Scientist: The target is Methylated-DNA-[protein]-cysteine S-methyltransferase DNA binding domain-containing protein.

Target sequence: MSTPELERKVLFFLKIMPKGKVATYKSVGNRFGLHPRVIGLIMKRNKHPELYPCFKVVKSDGEVGGYSGPGGVRRKVELLRKDGVEFKRRINLKRYLWG

Starting binder: MKEFAEKVLELLGGEVYAEYDNDPFTSAKQIFQFIEVAVLEMGISEEKIEELIKIAKEYLNSSGVSEENRKDAKKIIKFLEEELEKRRAAQ

Co-folded model of the target and the binder:
Amino acid sequence: MSTPELERKVLFFLKIMPKGKVATYKSVGNRFGLHPRVIGLIMKRNKHPELYPCFKVVKSDGEVGGYSGPGGVRRKVELLRKDGVEFKRRINLKRYLWG
Amino acid sequence: MKEFAEKVLELLGGEVYAEYDNDPFTSAKQIFQFIEVAVLEMGISEEKIEELIKIAKEYLNSSGVSEENRKDAKKIIKFLEEELEKRRAAQ
Repeated sequence: MSTPELERKVLFFLKIMPKGKVATYKSVGNRFGLHPRVIGLIMKRNKHPELYPCFKVVKSDGEVGGYSGPGGVRRKVELLRKDGVEFKRRINLKRYLWG
Repeated sequence: MKEFAEKVLELLGGEVYAEYDNDPFTSAKQIFQFIEVAVLEMGISEEKIEELIKIAKEYLNSSGVSEENRKDAKKIIKFLEEELEKRRAAQ
């Protein structure tokens, strides 16, 4: 399977993720056989964050990470909290990691 | 392999480095996947594609490269050369 085909599958995976759950760049990468940095590029490239919620992909140490959507990282934090993910600085992955 | 990965990241991905998990690349296959997304989806310049070819050829000619990494480095070069040819034909 080509990397562009895997990109489409990665974006669909975000769409079906339950409310109040997150993934990490590493966990998504492991699921699709892609390096976590490749997942990062796919998230940055995402033209439809309203359909494919890339705000739900965070770092494996629980840090929020980057966000290319309008409003930057501050907006990503807001979206995570609206989705029901509670945290101060680091997200508790034992509680919130899906998959 | 470390030097190859670092040159590719410096060229293509340096500004996004802190935003993702910082795992090192451990194979030319991983670097190929990274290059594919960058070239096809992020619109990198022909000059950067030429630099990537140079970096990949340098790696291919270095010592200690496994047969699998040689194979994937050759795939990287082929992909990049075909992409340049496509872009130049479209001008």

Colleague: Every structure and effect here is computed, not measured, with designs compared through their predicted interfaces.

Scientist: What happens with binder mutations Leu9 to Ser, Tyr20 to His, Asp21 to Arg and Phe25 to Tyr?

Colleague: The design ranks far worse, with no reliable pose, so the starting binder remains the parent sequence. In that binder's loop, Tyr20 rests on target Tyr25 and Gly40, while Asp21 hydrogen-bonds to target Ser60 and the Lys26 backbone. An arginine near target Lys26 and Lys59 may be repelled, though any of these mutations could contribute.

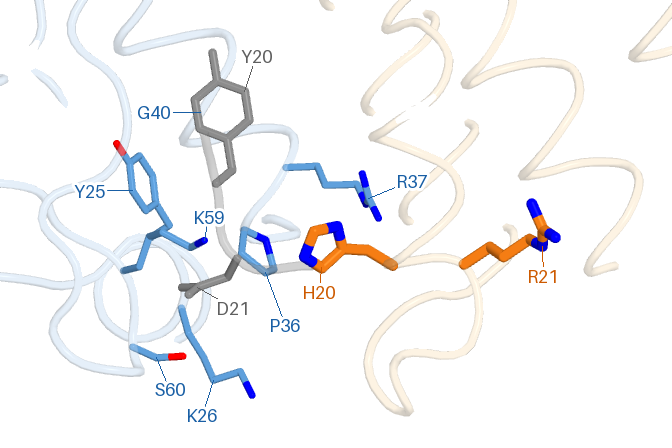
Tyr20 to His and Asp21 to Arg, overlaid on the parent pose near target Tyr25, Lys26 and Ser60, with old side chains gray, new ones orange and target residues blue. Each close-up shows one of several predicted models, with close polar atoms joined by dashes; the text follows the consensus of the predictions, so the two can differ.

Scientist: How about Tyr17 to Gly, Asp23 to Glu, Phe34 to Tyr and Val37 to Phe?

Colleague: They are predicted to improve binding, and this becomes the parent sequence. On the binder's second helix, Val37 reached only target Leu41, whereas Phe37 also covers target Thr3, Glu7, Val38, Ile42 and Arg45. Glu23 keeps the salt bridge to target Lys26, and Tyr34 packs as before. Fuller coverage of a hydrophobic patch plausibly helps, but Phe37 is not tested alone.

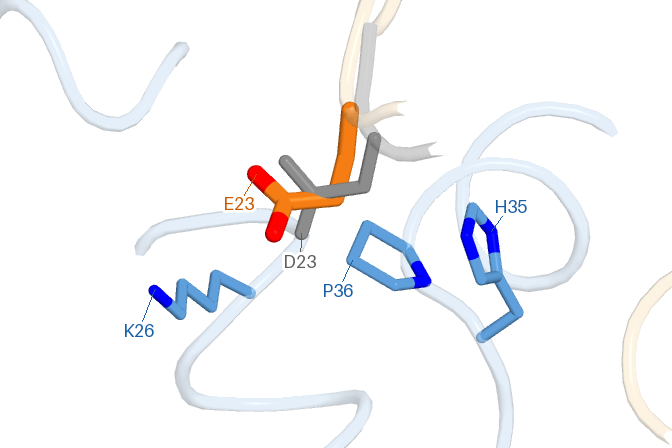
Asp23 to Glu, with target Lys26, His35 and Pro36.

Scientist: And Asp21 to Tyr, Phe25 to Asn, Ala38 to Trp and Glu41 to Asn?

Colleague: That is a large predicted loss, and the binder cannot be placed with confidence. The mutations remove Phe25's ring from target His35 and Arg37, and the charge that paired Glu41 with target Arg45. Added bulk at binder positions 21 and 38 might also crowd the interface.

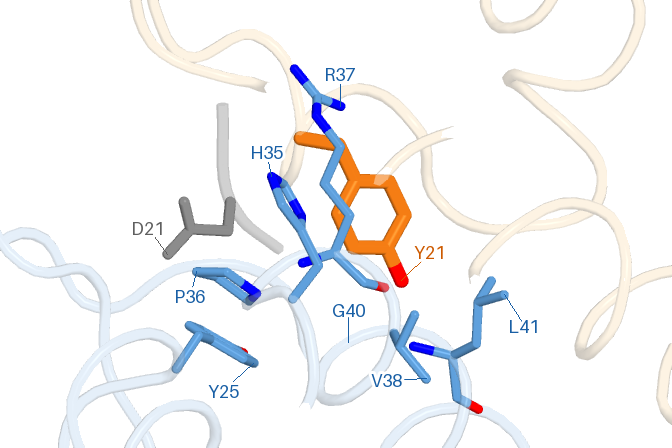
Asp21 to Tyr, overlaid on the parent pose near target Tyr25, Pro36 and Arg37.

Scientist: What do Ala18 to Val, Phe32 to Ala and Met42 to Phe do?

Colleague: Together they are predicted to impair binding. Val18 gains packing against target Lys44, Phe42 adds target Leu41, and binder position 32 stays off the interface. Binder Gln33 loses its hydrogen bond to the target His35 backbone, but these mixed changes do not clearly explain the loss.

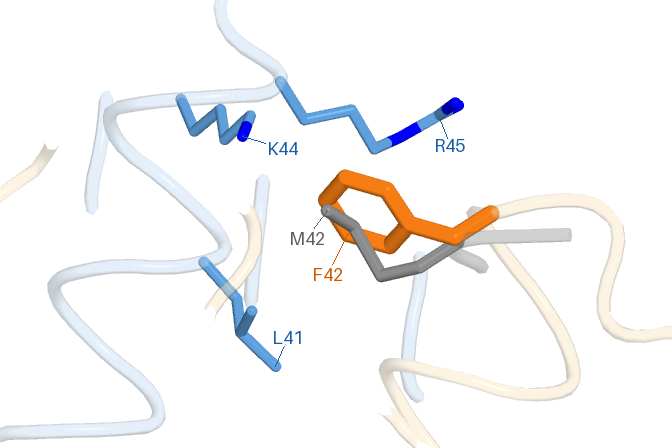
Met42 to Phe, with target Leu41, Lys44 and Arg45.

Scientist: What about Gly17 to Glu, Gln30 to Asn and Phe37 to Tyr?

Colleague: This design ranks worse. Tyr37 keeps most of the ring's packing and hydrogen-bonds to target Glu7, and Asn30 still meets target His35. However, binder Glu19 trades its backbone bond with target Gly66 for one with target Tyr25. Replacing the flexible Gly17 may alter how the loop sits.

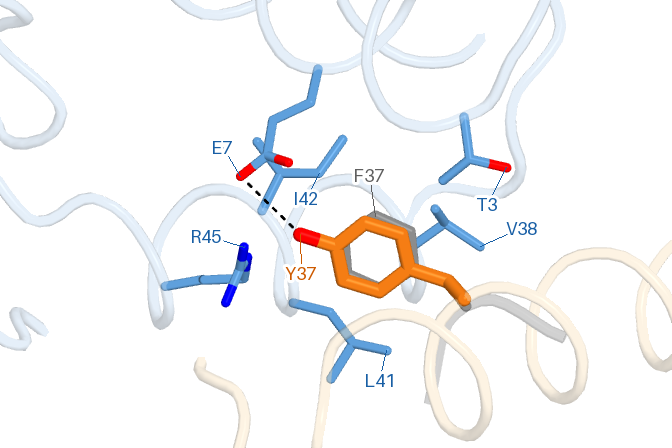
Phe37 to Tyr, with target Glu7, Val38, Leu41 and Ile42.

Scientist: How do Leu9 to Arg, Glu19 to Ser and Gln30 to Ala fare?

Colleague: They bring a large predicted loss. Leu9, on the binder's first helix, lay against target Arg37, and arginine there puts like charges together, which is probably unfavorable. Ser19 also loses the backbone hydrogen bond to target Gly66, while Ala30 still contacts target His35.

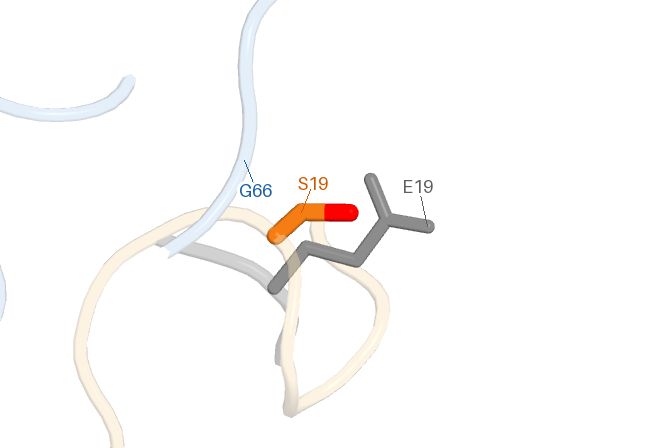
Glu19 to Ser, with target Gly66.

Scientist: And Leu9 to Tyr, Glu19 to Asp, Asp21 to Asn and Gln33 to Ser?

Colleague: The design ranks far worse. Tyr9 and Asp19 preserve their predecessors' contacts, but Ser33 loses glutamine's hydrogen bonds to the backbone of target Gly33 and His35, presumably because it is too short. Asn21 removes a negative charge near a basic surface, and binder Glu23 loses its salt bridge to target Lys26.

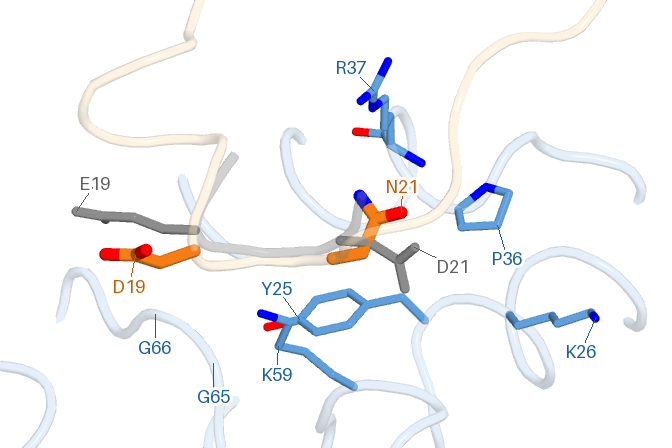
Asp21 to Asn and Glu19 to Asp, with target Tyr25, Lys26, Arg37 and Gly66.

Scientist: What follows from Leu9 to Glu, Val16 to Glu, Phe25 to His and Gln33 to Val?

Colleague: They are predicted to impair binding severely, and no dependable pose emerges. Valine's side chain cannot make Gln33's hydrogen bonds, and histidine offers target His35 and Arg37 a smaller, more polar ring than Phe25. Their effects cannot be separated from those of the new glutamates.

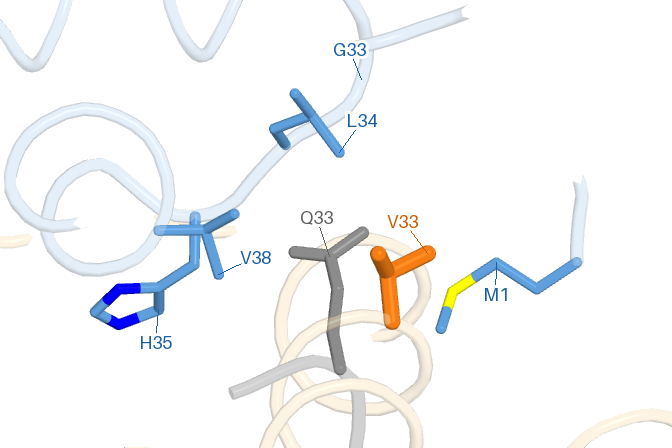
Gln33 to Val, with target Gly33, Leu34 and His35.

Scientist: How about Glu6 to Asp, Gln30 to Gly and Met42 to Phe?

Colleague: That is a predicted gain, and all are carried forward. Just past the second helix, Met42 touched target Arg45, while Phe42 spreads across target Leu41, Lys44 and Arg45. Binder Val16 and Tyr20 gain packing too, though Glu23's salt bridge goes. Gly30 largely withdraws from target His35, and Asp6 has no lasting contact. The broader ring may help, but it also appeared in a design that ranked worse, so context seems to matter.

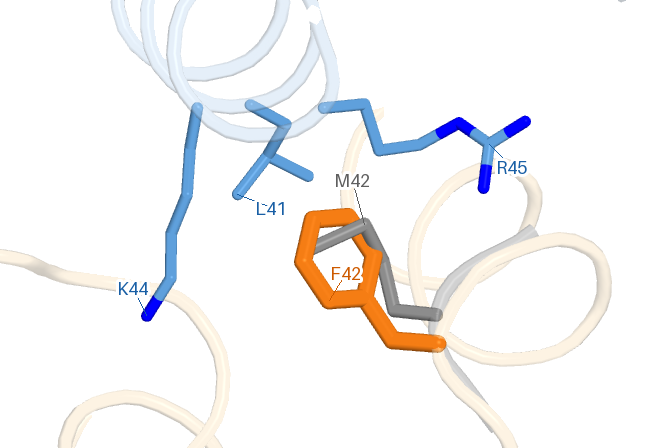
Met42 to Phe, with target Leu41, Lys44 and Arg45.

Scientist: What about Asp21 to Glu, Gln33 to Asp and Phe42 to Leu?

Colleague: This ranks far worse than the parent sequence. Glu21 gains hydrogen bonds to target Ser60, but Asp33 loses those to the target backbone, and Leu42 retains only target Leu41. Aspartate is shorter than glutamine and lacks its amide donor, which may account for part of the loss.

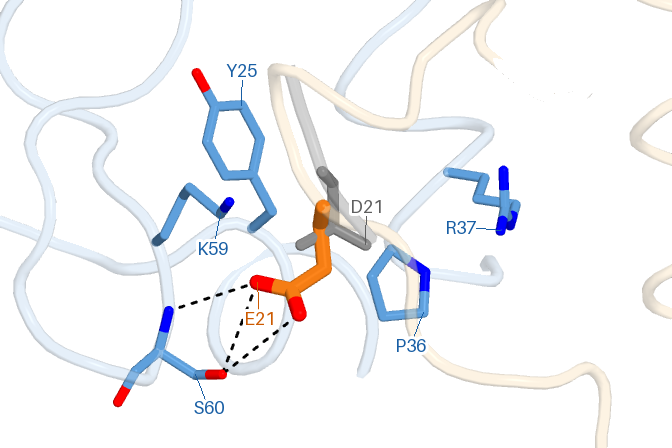
Asp21 to Glu, with target Tyr25, Pro36 and Ser60.

Scientist: And Tyr20 to Met, Phe25 to Pro and Phe37 to Tyr?

Colleague: The predicted loss is large, and the pose is uncertain. Tyr20 nestled among target Tyr25, Gly40, Met43, Lys44, Gly66 and Tyr67, and hydrogen-bonded to target Ser68. Methionine has neither its ring nor its hydroxyl, and proline may additionally distort the binder loop.

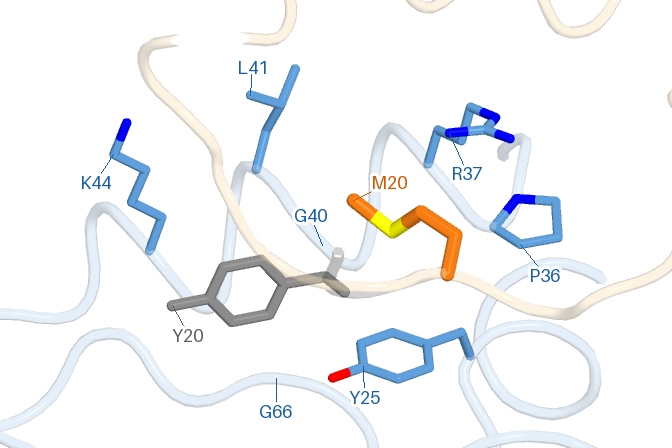
Tyr20 to Met, with target Tyr25, Gly40, Lys44 and Gly66.

Scientist: What do Glu23 to Asn, Gln33 to Met and Glu41 to Ile do?

Colleague: They are predicted to impair binding greatly, leaving no trustworthy placement. Glu23 hydrogen-bonded to target Ser60, Gln33 bonded to the target backbone, and Glu41 paired with target Arg45. Losing both acids and glutamine's amide probably weakens the match to this basic surface.

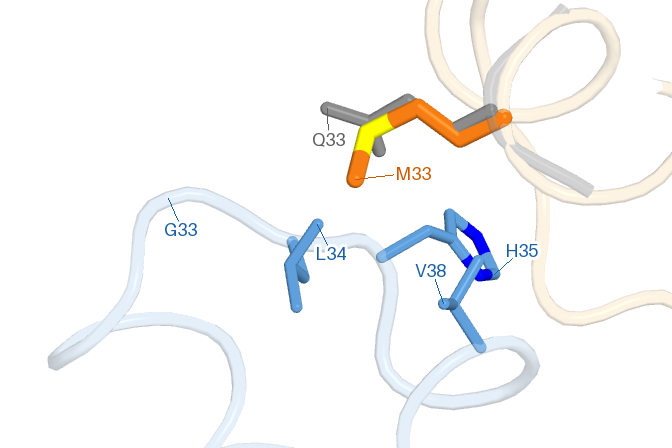
Gln33 to Met, overlaid on the parent pose near target Gly33, Leu34 and His35.

Scientist: How do Glu15 to Trp, Asp21 to Leu and Asn22 to Leu fare?

Colleague: The design ranks far worse and lacks a convincing pose. Asp21 sat against target Tyr25 and Pro36, while Glu15 bonded through its backbone to target Lys44. Asn22 only grazed target Arg37 and Lys59. Hydrophobic replacements may be poorly suited to such charged surroundings.

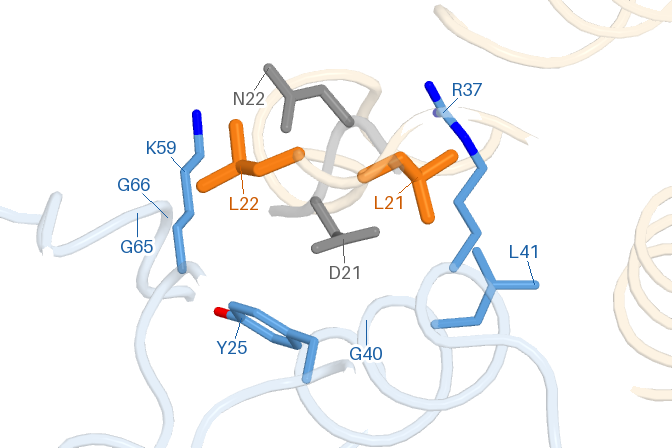
Asp21 to Leu and Asn22 to Leu, overlaid on the parent pose near target Tyr25, Arg37 and Lys59.

Scientist: What about Val16 to Leu, Leu40 to Glu and Phe42 to Met?

Colleague: Predicted binding is essentially unchanged, so the parent sequence stays. Glu40 gains a hydrogen bond to target Thr3, while binder positions 16 and 42 both lose their packing against target Leu41. These changes may offset each other.

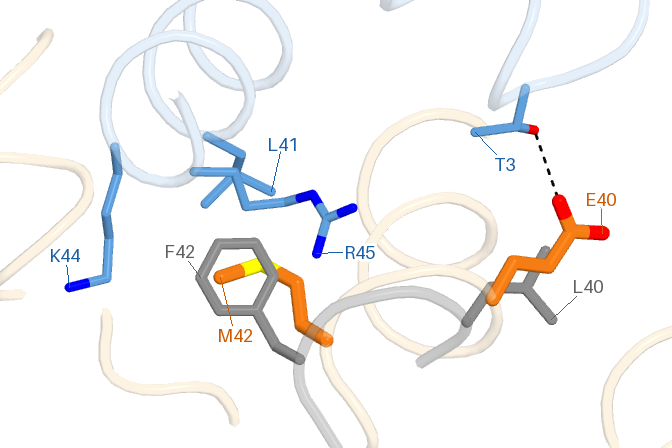
Phe42 to Met and Leu40 to Glu, with target Thr3, Leu41, Lys44 and Arg45.

Scientist: And Gly17 to Trp, Asp21 to Tyr, Phe25 to Asn and Phe37 to Val?

Colleague: A large predicted loss follows, with no reliable placement. Returning to valine likely uncovers much of the patch around target Val38 and Ile42. Meanwhile the binder loop loses Phe25's ring and takes on bulky residues elsewhere, so there are several possible causes.

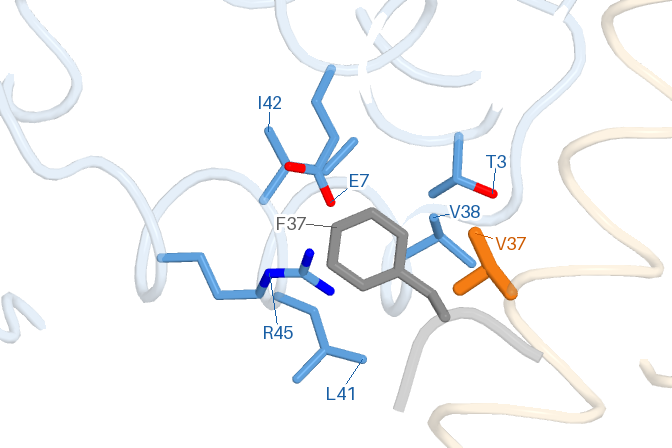
Phe37 to Val, with target Val38, Leu41, Ile42 and Arg45.

Scientist: What happens with Glu23 to Trp, Gly30 to Leu and Gln33 to Thr?

Colleague: It ranks far worse, and the pose is unresolved. Tryptophan may not fit where Glu23 lay beside target Pro36 and Ser60, and Leu30 adds bulk near target His35. Threonine is polar, but probably cannot reach the backbone groups that Gln33 did.

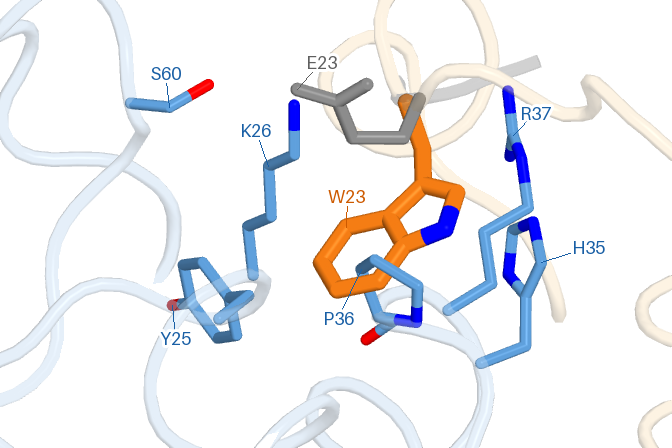
Glu23 to Trp, overlaid on the parent pose near target Lys26, Pro36 and Ser60.

Scientist: How about Gly14 to Glu, Ala18 to Val and Phe32 to Ala?

Colleague: This ranks better and becomes the parent sequence. Ala18 only brushed target Arg37. Now the backbones of binder Val18 and Val16 hydrogen-bond to target Lys44, and binder Glu19 forms a salt bridge with target Arg37. Neither Glu14 nor Ala32 holds a target contact, so the gain may reflect a reseated loop. Val18 and Ala32 also appeared in an earlier predicted loss, again suggesting that context matters.

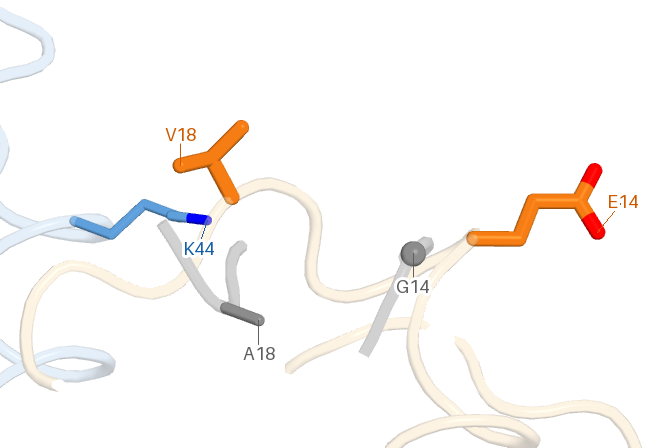
Ala18 to Val and Gly14 to Glu, with target Lys44 and the old binder overlaid on the new pose.

Scientist: What do Gln33 to Arg, Glu41 to Leu and Phe42 to Met do?

Colleague: They are predicted to impair binding sharply, and the pose shifts. Arg33 loses the bonds to the target backbone, Leu41 keeps packing but cannot form the salt bridge to target Arg45, and Met42 holds only target Leu41. The binder's backbone bonds to target Lys44 also vanish, perhaps because of the shift.

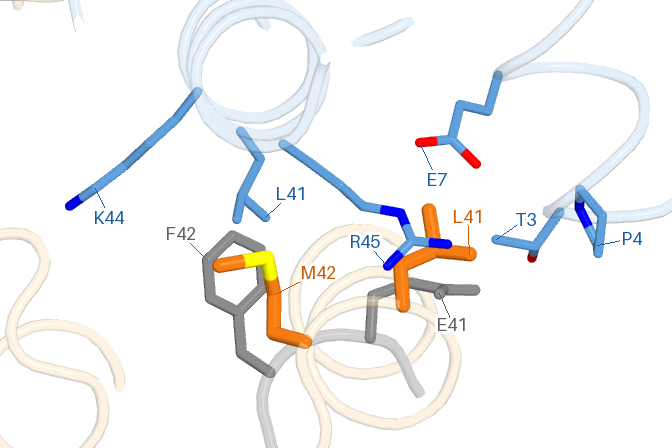
Glu41 to Leu and Phe42 to Met, with target Glu7, Leu41, Lys44 and Arg45.

Scientist: And Gln33 to Asn, Tyr34 to Phe and Ile55 to Arg?

Colleague: That is a large predicted loss. Asn33 keeps an amide yet loses the bonds to target Gly33 and His35, suggesting that reach matters. Phe34 still packs against target Arg37 and Leu41, and Arg55, on the third helix, makes no stable target contact. The binder's backbone bonds to target Lys44 and Glu19's salt bridge disappear too.

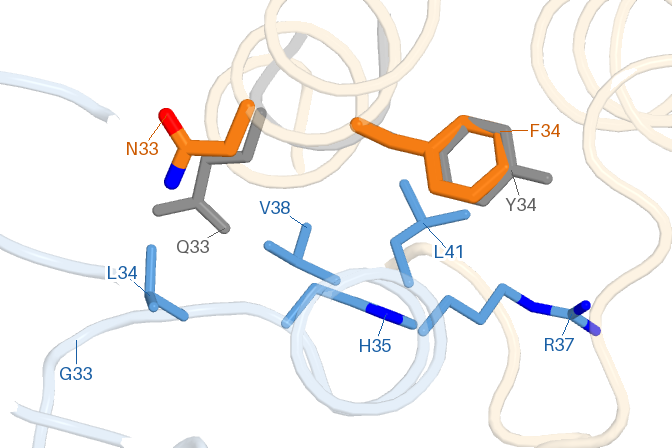
Tyr34 to Phe and Gln33 to Asn, with target Gly33, His35, Arg37 and Leu41.

Scientist: Which design ranks best overall?

Colleague: The one that added Glu14, Val18 and Ala32, which ranks far better than the start and has a confidently predicted interface. It also carries Asp6, Gly17, Glu23, Gly30, Tyr34, Phe37 and Phe42.

Its sequence is: MKEFADKVLELLGEEVGVEYDNEPFTSAKGIAQYIEFAVLEFGISEEKIEELIKIAKEYLNSSGVSEENRKDAKKIIKFLEEELEKRRAAQ

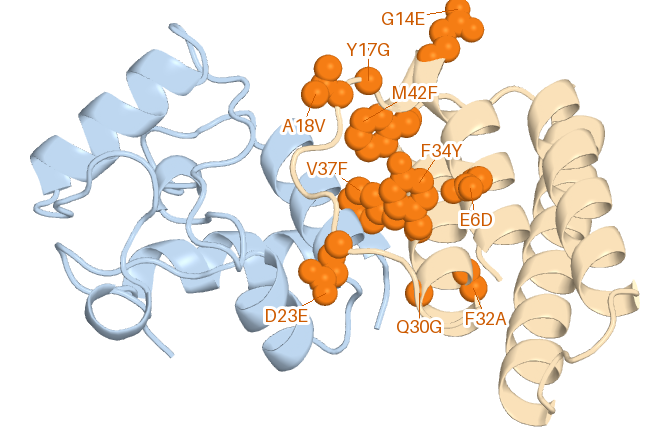
The final complex, with the target pale blue, the binder pale orange and side chains that differ from the start as orange spheres.

Scientist: What does this target want from a binder?

Colleague: The predictions favor aromatic coverage around target Leu41, supplied by binder Tyr34, Phe37 and Phe42. They also favor glutamine at binder position 33, long enough to hydrogen-bond to the backbone of target Gly33 and His35. Every design replacing it ranks far worse.

In the binder loop, they favor Tyr20 for packing and hydrogen bonding near target Ser68, a small acidic Asp21 against target Tyr25, and Phe25 against target His35 and Arg37. Binder Glu19, Glu23 and Glu41 complement target Arg37, Lys26 and Arg45, respectively, while the backbone at binder positions 16 and 18 engages target Lys44.

They argue against positive charges at binder positions 9 and 21, bulky hydrophobic replacements for the loop's acids, and stripping away the interface rings. Because the mutations always come in groups, each of these preferences remains an inference.